The target is methylated-DNA--[protein]-cysteine S-methyltransferase from Mobiluncus.

Target sequence: MFEPFASALEDWEVGDQNAWRYQLDLLYPLDSDFRESVREALLRTRRGEVISYASLARRIREPKAVRAAASACATNPIALVVPCHRVVPSASAPQFSEVKVAVLEEVKELGSEAQQFVAKPRRKIPKRTLRLAAERLQLVDLGEYAYGSKLKRALVEFELAWKISDTAKRAAKR

Starting binder sequence: SDEERARLRKEIGELLLQIFEALKAGNKEAKRKALEEYKRVLHKYLEVYFGSPEIAKSFIKILFGQ

Computed backbone of the complex, before any changes:
């Protein structure tokens, strides 16, 4: 038996795969084909990325079912593990991408000074890294969230901060 | 039922935010307390979501190793 939820809460996993994927298939035995498709598309997203509701509908090959895809997100029973917080309004996704590209380029240009943004092993991400992510995202409308807009913003900012930390680590090695 | 689901989702969101804030502050006791309450509320939400106490119990067991 393992506790991937507790690990996800304490460290926010870094990587391409969620340790929960296999267990999630076991937990949703009565899910519809549509809701399963939405869940699978969400699990393919990466930490520090967002997609629009329209893009989500296209990814499940149901481009006209944008409202149904949003409803599936709003009724997701396991926030964080199934990352519905990464889905934002259509106008917001390009705004997020622009902010992300700009802040990551800024961090890359710092070279060794980027070390100030790097998470240390077994430690939480530095407060300055979280503040940088929050500052750069403050004008981006992330939209509504069934679990509350404050939580959504905290999750998206935290995930960008991890991406900043990863980029900073690579930049500081040079 | 819809109203109950929405209320429980809102409560879950508040508890997750409390856990996140406790993690940022390094407050292990606040995190532990919020996590215990989150588990209790999530259990109730899953009972409503699945319409089955048995499925909800199995779900919680997998998530928390109980």
């Amino acid at each position: 038996m393992f506790e991937p939820f507790a690990s996800a809460l304490e460290d926010w996993e870094v990587g391409d795969q969620n340790a929960w994927r296999y267990q999630l298939d076991l937990l949703y035995p009565l899910d519809s084909d549509f809701r399963e498709s939405v869940r699978e598309a969400l699990l393919r997203t990466r930490r520090g990325e967002v997609i629009s509701y329209a893009s989500l509908a296209r990814r499940i090959r149901e481009p006209k079912a944008v409202r149904a895809a949003a409803s599936a997100c709003a009724t997701n029973p396991i926030a964080l593990v199934v990352p519905c917080h990464r889905v934002v309004p259509s106008a917001s996704a390009p705004q997020f991408s622009e902010v992300k590209v700009a802040v990551l380029e800024e961090v890359k240009e710092l070279g060794s000074e980027a070390q100030q943004f790097v998470a240390k092993p077994r430690r939480k991400i530095p407060k300055r890294t979280l503040r940088l992510a929050a500052e750069r995202l403050q004008l981006v409308d992330l939209g509504e969230y069934a679990y509350g807009s404050k939580l959504k913003r905290a999750l998206v900012e935290f995930e960008l901060a991890w991406k900043i930390s990863d980029t900073a680590k690579r930049a500081a090695k040079r | 039922s819809d109203e109950e689901r929405a209320r429980l989702r809102k409560e879950i969101g508040e508890l997750l935010l409390q856990i996140f804030e406790a993690l940022k502050a390094g407050n292990k006791e606040a995190k532990r307390k919020a996590l215990e309450e989150y588990k209790r509320v999530l259990h109730k939400y899953l009972e409503v979501y699945f319409g089955s106490p048995e499925i909800a119990k199995s779900f919680i067991k997998i998530l928390f190793g109980q």

All structures and effects on binding described here are computed estimates, not measurements.

The first round makes the edit Y49D, and predicted affinity is similar to that of the starting binder, which remains the working design. Tyr49, in the binder's second helix, hydrogen bonds to the target's Arg35 and rests against its Pro77. The shorter aspartate only grazes target Arg35 and Thr75, while binder Ile62 trades target Gln23 for Leu26. The tyrosine's contacts thus appear dispensable in this setting.

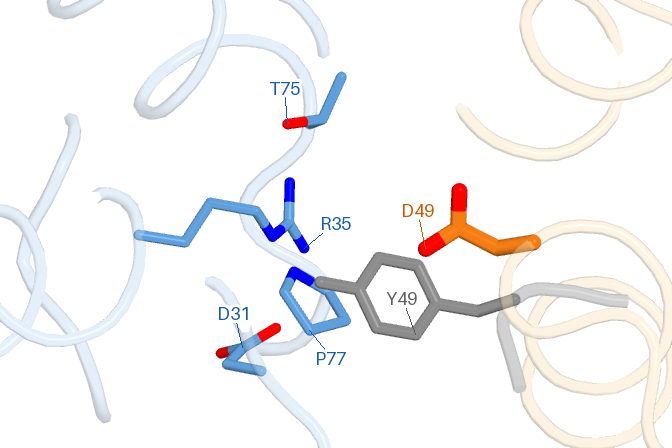
Y49D near target Asp31, Arg35, Thr75 and Pro77, with the old side chain in gray, the new one in orange and the target's residues in blue. Here and below, any dashes link polar atoms that lie close in one sampled model; some don't hold up in repeat predictions, and the text doesn't count them.

Y38L yields a binder predicted to grip the target less firmly than the working design does. Position 38 is also in the second helix, and both tyrosine and leucine lie against the target's Phe5. Since the partner is unchanged, the difference may lie in the quality of the contact: a flat aromatic ring can offer phenylalanine a broader face than leucine can.

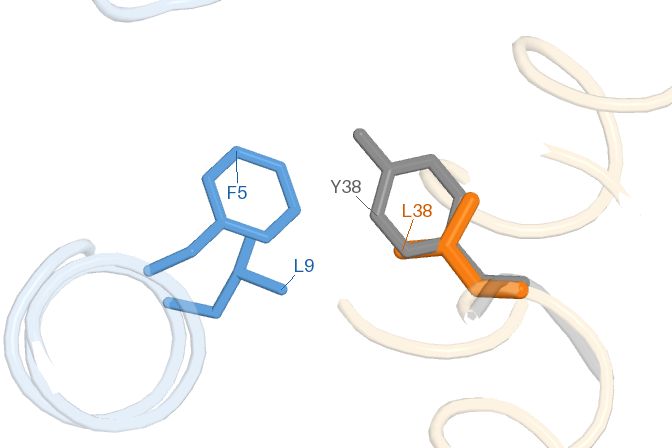
Y38L beside target Phe5 and Leu9.

Once G13E, L16G and K24T are in the sequence, predicted affinity is far lower. All three lie in the binder's first helix, where Gly13 skims target Tyr147 and Leu151, Leu16 leans on Leu151, and Lys24 brushes Lys127 and Leu130. The variant cannot be placed reliably on the target. A charge in a tight space or the loss of a hydrophobic side chain could each be responsible, but the round does not separate the edits.

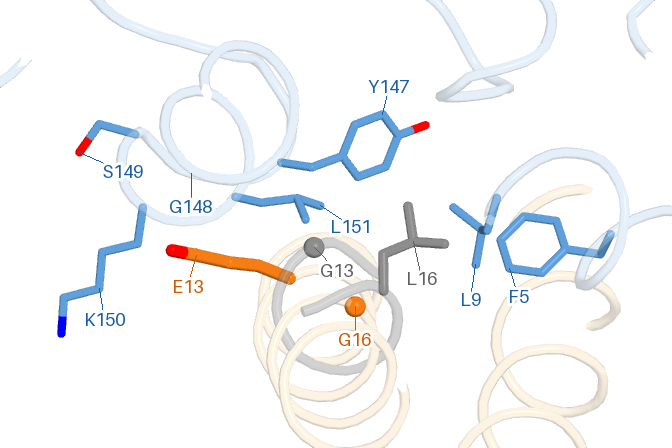
G13E and L16G with target Phe5, Leu9 and the stretch from Tyr147 to Leu151.

Predicted binding by the L35N variant trails far behind that of the working design. Leu35, in the second helix, makes only glancing contact with the target's Phe5 and Leu9. Asparagine keeps no consistent contact, and binder Leu63 loses target Trp20. The penalty is large for so light a touch, which suggests that the leucine completes a hydrophobic cluster, or supports the binder's fold, in a way that a polar amide cannot.

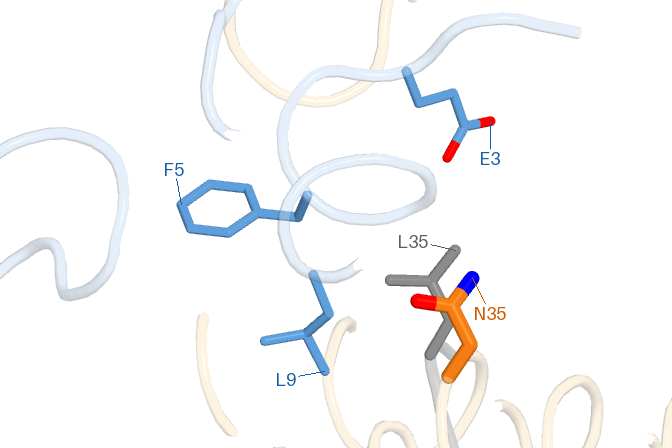
L35N near target Glu3, Phe5 and Leu9.

The next round combines K10L, L23K and F59I, and predicted affinity is far below that of the working design. In the binder's first helix, Lys10 just reaches target Ala146 and Leu23 sits against Leu9 and Glu10; in the third, Phe59 covers target Leu27 and Ile78. No dependable binding arrangement emerges for the variant, and this round alone cannot assign the loss to any one edit.

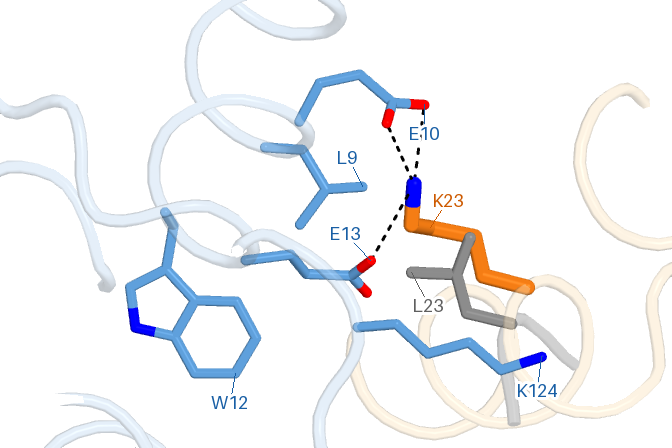
L23K among target Leu9, Glu10, Trp12, Glu13 and Lys124.

L23K by itself yields a binder expected to hold the target far less firmly, again without a trustworthy placement. This edit is therefore sufficient to account for the previous loss, although its companions are not thereby shown to be harmless. Lysine might seem a natural partner for the target's Glu10, but the leucine also covers target Leu9, and burying a charge against that nonpolar side chain probably costs more than a salt bridge could repay.

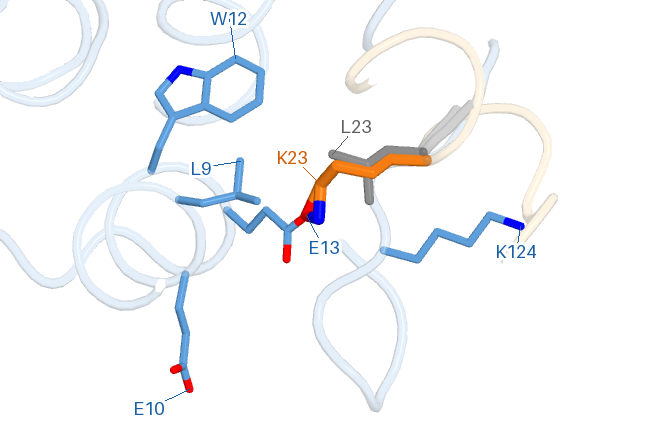
L23K as a single edit, with target Leu9, Glu10, Trp12, Glu13 and Lys124.

With L17F, F59V and F64Y in the sequence, predicted affinity is lower than that of the working design. Phe17, in the first helix, keeps the leucine's contacts with target Lys150 and Leu151 and adds Ala154. In the third helix, Val59 scarcely reaches target Leu27 and Ile78, which the phenylalanine covered, while Tyr64 stays on target Phe5. The thinner packing at position 59 is a plausible cause, though it is not isolated.

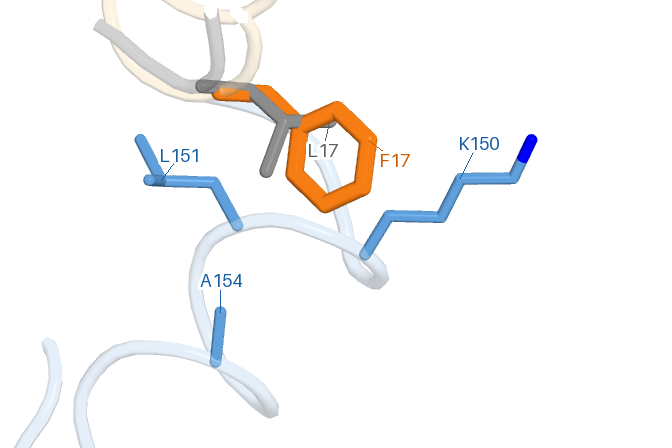
L17F against target Lys150, Leu151 and Ala154.

Computed binding by the variant carrying L16A, I19A and F64V falls far short of the working design's. The binder's Leu16 ordinarily meets target Leu151, Ile19 grazes Leu9, and Phe64 lies on Phe5. Each edit shrinks a hydrophobic side chain, and the variant's position on the target becomes uncertain. The combined loss of nonpolar surface is a likely explanation, with the share of each edit unknown.

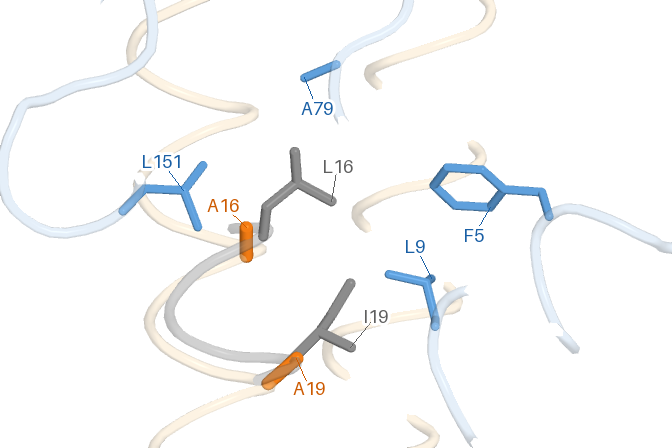
L16A and I19A, with the variant laid onto the earlier design's pose, near target Phe5, Leu9, Ala79 and Leu151.

For Y38V, predicted affinity is lower than for the working design. Valine still touches the target's Phe5, as tyrosine does, but binder Leu63 loses target Trp20. Leucine and valine have now both fallen short at this position, which supports the inference that hydrophobicity alone is insufficient and that the size or shape of the tyrosine matters.

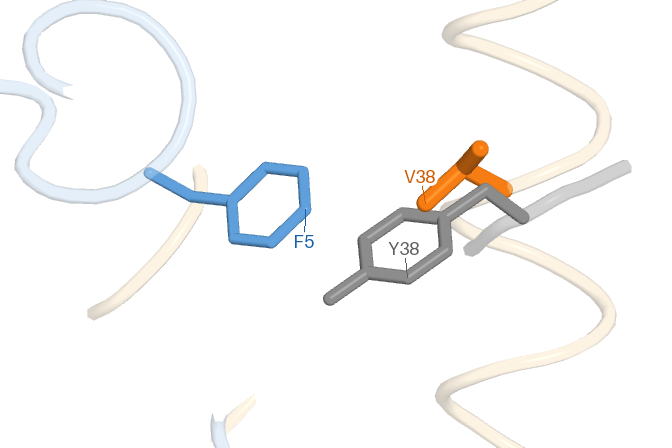
Y38V next to target Phe5.

Together, L17F, Y49V and F50L yield a binder predicted to grip less firmly than the working design. Phe17 again extends to target Ala154 alongside Lys150 and Leu151. In the second helix, Val49 gives up the tyrosine's contacts with target Arg35 and Pro77, and Leu50 loses the phenylalanine's light touch on Leu27; neither finds a stable partner. Because Y49D was tolerated, the loss of the tyrosine is an incomplete explanation. Valine's weak helix propensity or either of the other edits may contribute.

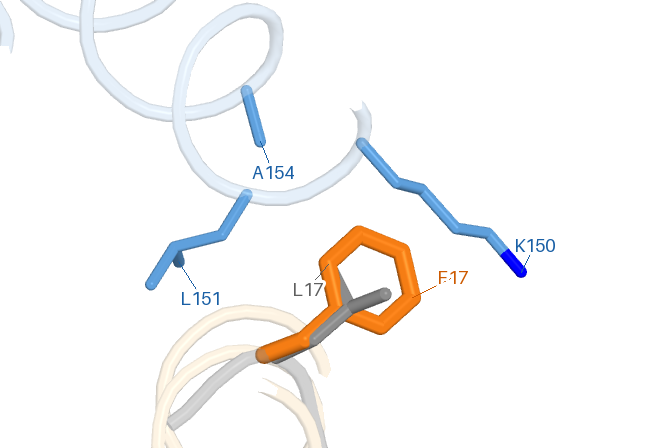
L17F with target Lys150, Leu151 and Ala154.

Once I55R is in the sequence, predicted affinity is higher, and the variant becomes the working design. Ile55, in the third helix, lies against the target's Leu30, whereas arginine only skirts Leu27, Tyr28 and Pro29. Binder Leu63 also loses target Trp20. These contacts do not explain the gain, although a flexible, charged side chain may suit a partly exposed position at the rim of the interface.

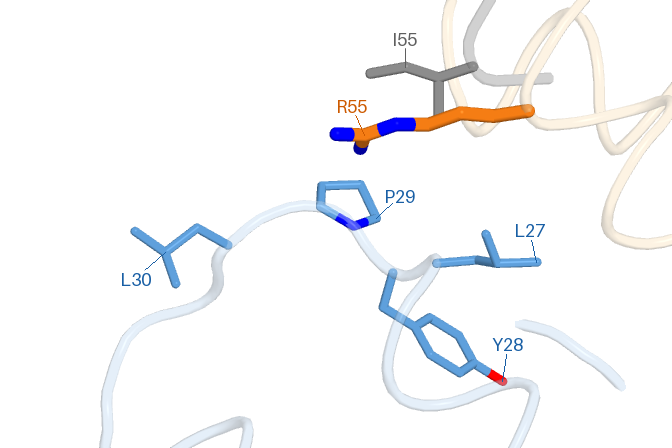
I55R beside target Leu27, Tyr28, Pro29 and Leu30.

Predicted binding by the F20V variant surpasses that of the working design, and the edit is carried forward with I55R. Phe20, in the first helix, spans target Trp12, Ala154 and Phe158, of which valine retains only Trp12. Nearby, binder Leu23 gains target Glu13, while the more distant Phe59 loses target Tyr28. A smaller side chain may let the helix settle more comfortably against the target, even though it touches less of the surface itself.

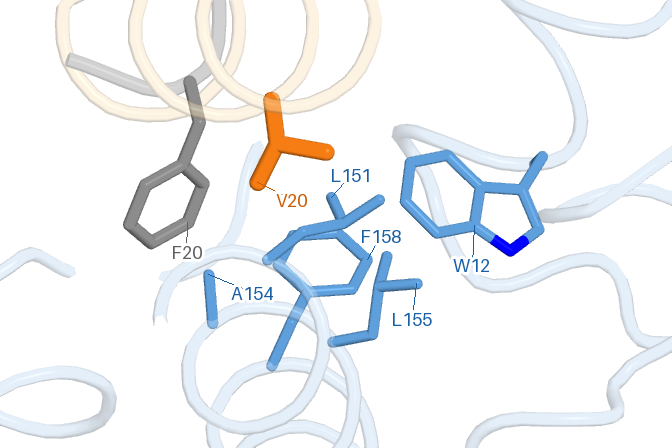
F20V among target Trp12, Leu151, Ala154, Leu155 and Phe158.

The following round introduces R9K, L17F and L63Y; predicted affinity is higher, and all three enter the working design. Lys9, in the first helix, keeps the arginine's contact with target Tyr147 and adds a hydrogen bond to the backbone of Ala74. Phe17 adds target Ala154 as before. In the third helix, Tyr63 retains the leucine's current partners, target Phe5 and Gln23, and also reaches Leu26. Binder Ile62 gains a backbone hydrogen bond to target Tyr22, while Tyr49 loses its bond to target Arg35. Each edit extends the interface, but none can be credited alone, particularly as L17F also appeared in two combinations predicted to bind more weakly.

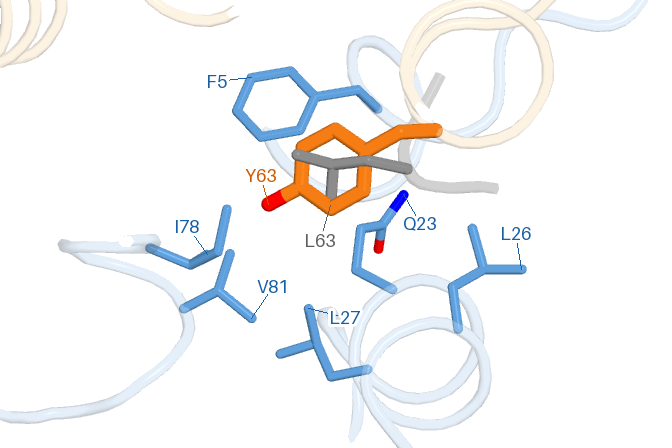
L63Y with target Phe5, Gln23, Leu26, Leu27, Ile78 and Val81.

G13F yields a binder expected to hold the target far less firmly than the working design. Where glycine in the first helix merely skims target Tyr147 and Leu151, phenylalanine presses against both, as well as Ala79 and Gly148. Binder Tyr49 meanwhile loses a hydrogen bond to target Asp31. The added contacts probably reflect crowding: glycine lets a helix approach closely, and a ring may wedge the surfaces apart. This reading also fits the earlier variant containing G13E.

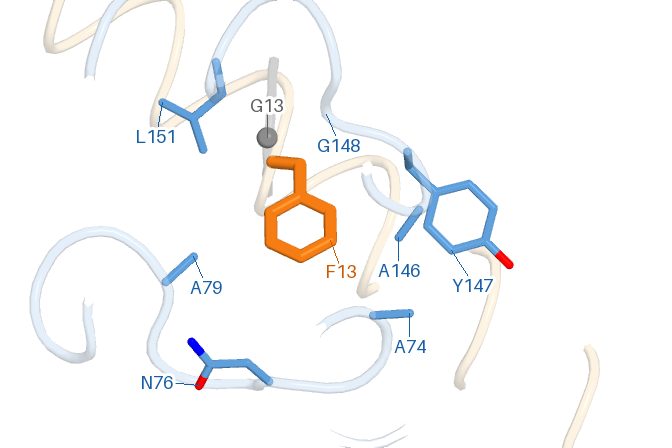
G13F among target Ala74, Asn76, Ala79, Ala146, Tyr147, Gly148 and Leu151.

With V20Y, Y63T and F64V in the sequence, predicted affinity is far lower, and the binder shifts on the target. Tyr20 exchanges target Trp12 for Ala154 and Phe158. Thr63 keeps only a faint contact with target Gln23, abandoning Phe5 and Leu26, and Val64 moves from Phe5 to Met1. Binder Lys9 gains target Ala146, but Leu16 loses Ala79 and Leu80, and Leu23 loses Trp12. Restoring bulk at position 20 while removing rings from the target's Phe5 may unseat the binder, though the individual effects are unresolved.

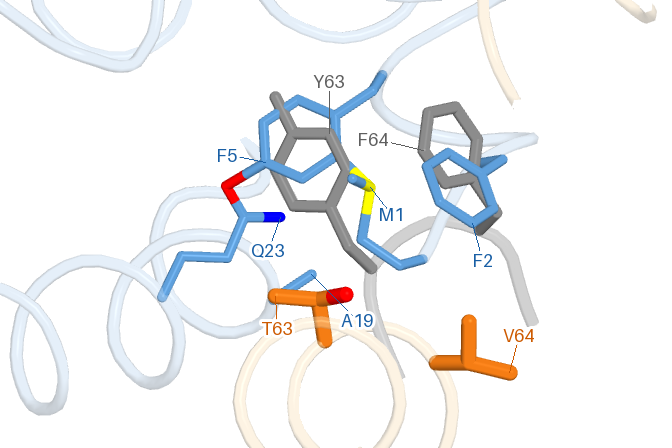
Y63T and F64V, with the old binder laid onto the new pose, near target Met1, Phe2, Phe5, Ala19 and Gln23.

Predicted binding by the F17Y variant resembles that of the working design, which is left unchanged. Both rings lie against the target's Lys150, Leu151 and Ala154. The added hydroxyl apparently neither helps nor hinders, perhaps because it can point toward solvent.

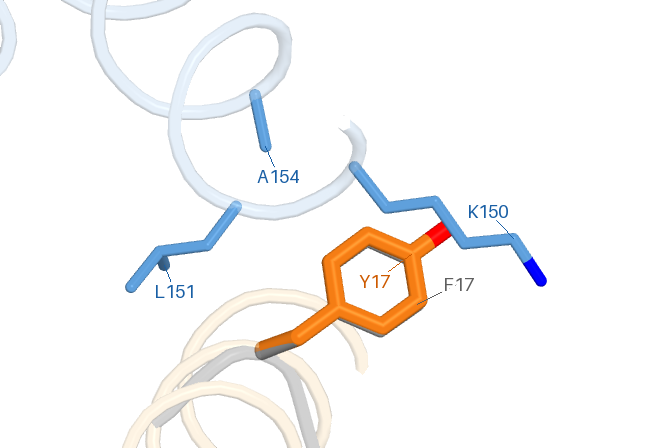
F17Y against target Lys150, Leu151 and Ala154.

The best design overall carries R9K, L17F, F20V, I55R and L63Y. It is predicted to bind far better than the starting binder, and its interface is modelled with confidence.

Final binder sequence: SDEERARLKKEIGELLFQIVEALKAGNKEAKRKALEEYKRVLHKYLEVYFGSPERAKSFIKIYFGQ

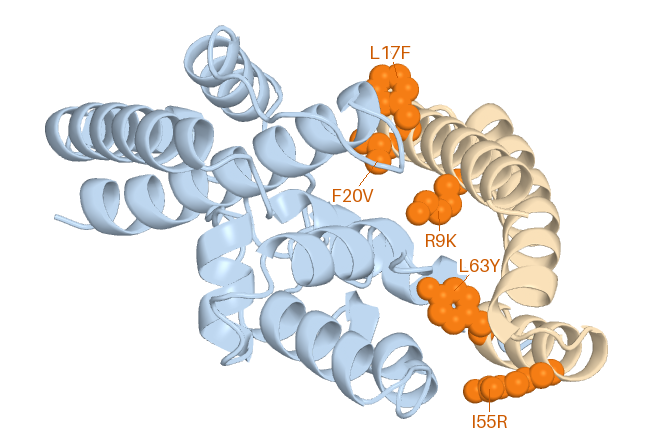
The whole final complex, with the target in pale blue, the binder in pale orange and the side chains that differ from the start as orange spheres.

The predictions favor a binder that covers the hydrophobic surface around the target's Phe5, Leu9 and Trp12. The clearest preferences, each supported by single edits, are for nonpolar leucines at binder positions 23 and 35 and for tyrosine over smaller aliphatic residues at 38. Rings at 63 and 64 complete the cover of target Phe5, Phe59 meets target Leu26 and Leu27, and Leu16 meets target Ala79, Leu80 and Leu151, although the evidence for these comes only from combined edits.

Along the rest of the binder's first helix, fit appears to matter more than bulk. The predictions favor glycine at 13 and valine over phenylalanine at 20, while phenylalanine and tyrosine serve about equally at 17. Lys9, reaching the backbone of target Ala74, belongs to a favorable combination. Charge is accommodated elsewhere, with arginine preferred to isoleucine at 55 and aspartate tolerated at 49 in the starting binder. The changes to avoid, on these predictions, are charged or polar residues at 23 and 35, a large side chain at 13, and the shrinking of several hydrophobic contacts at once.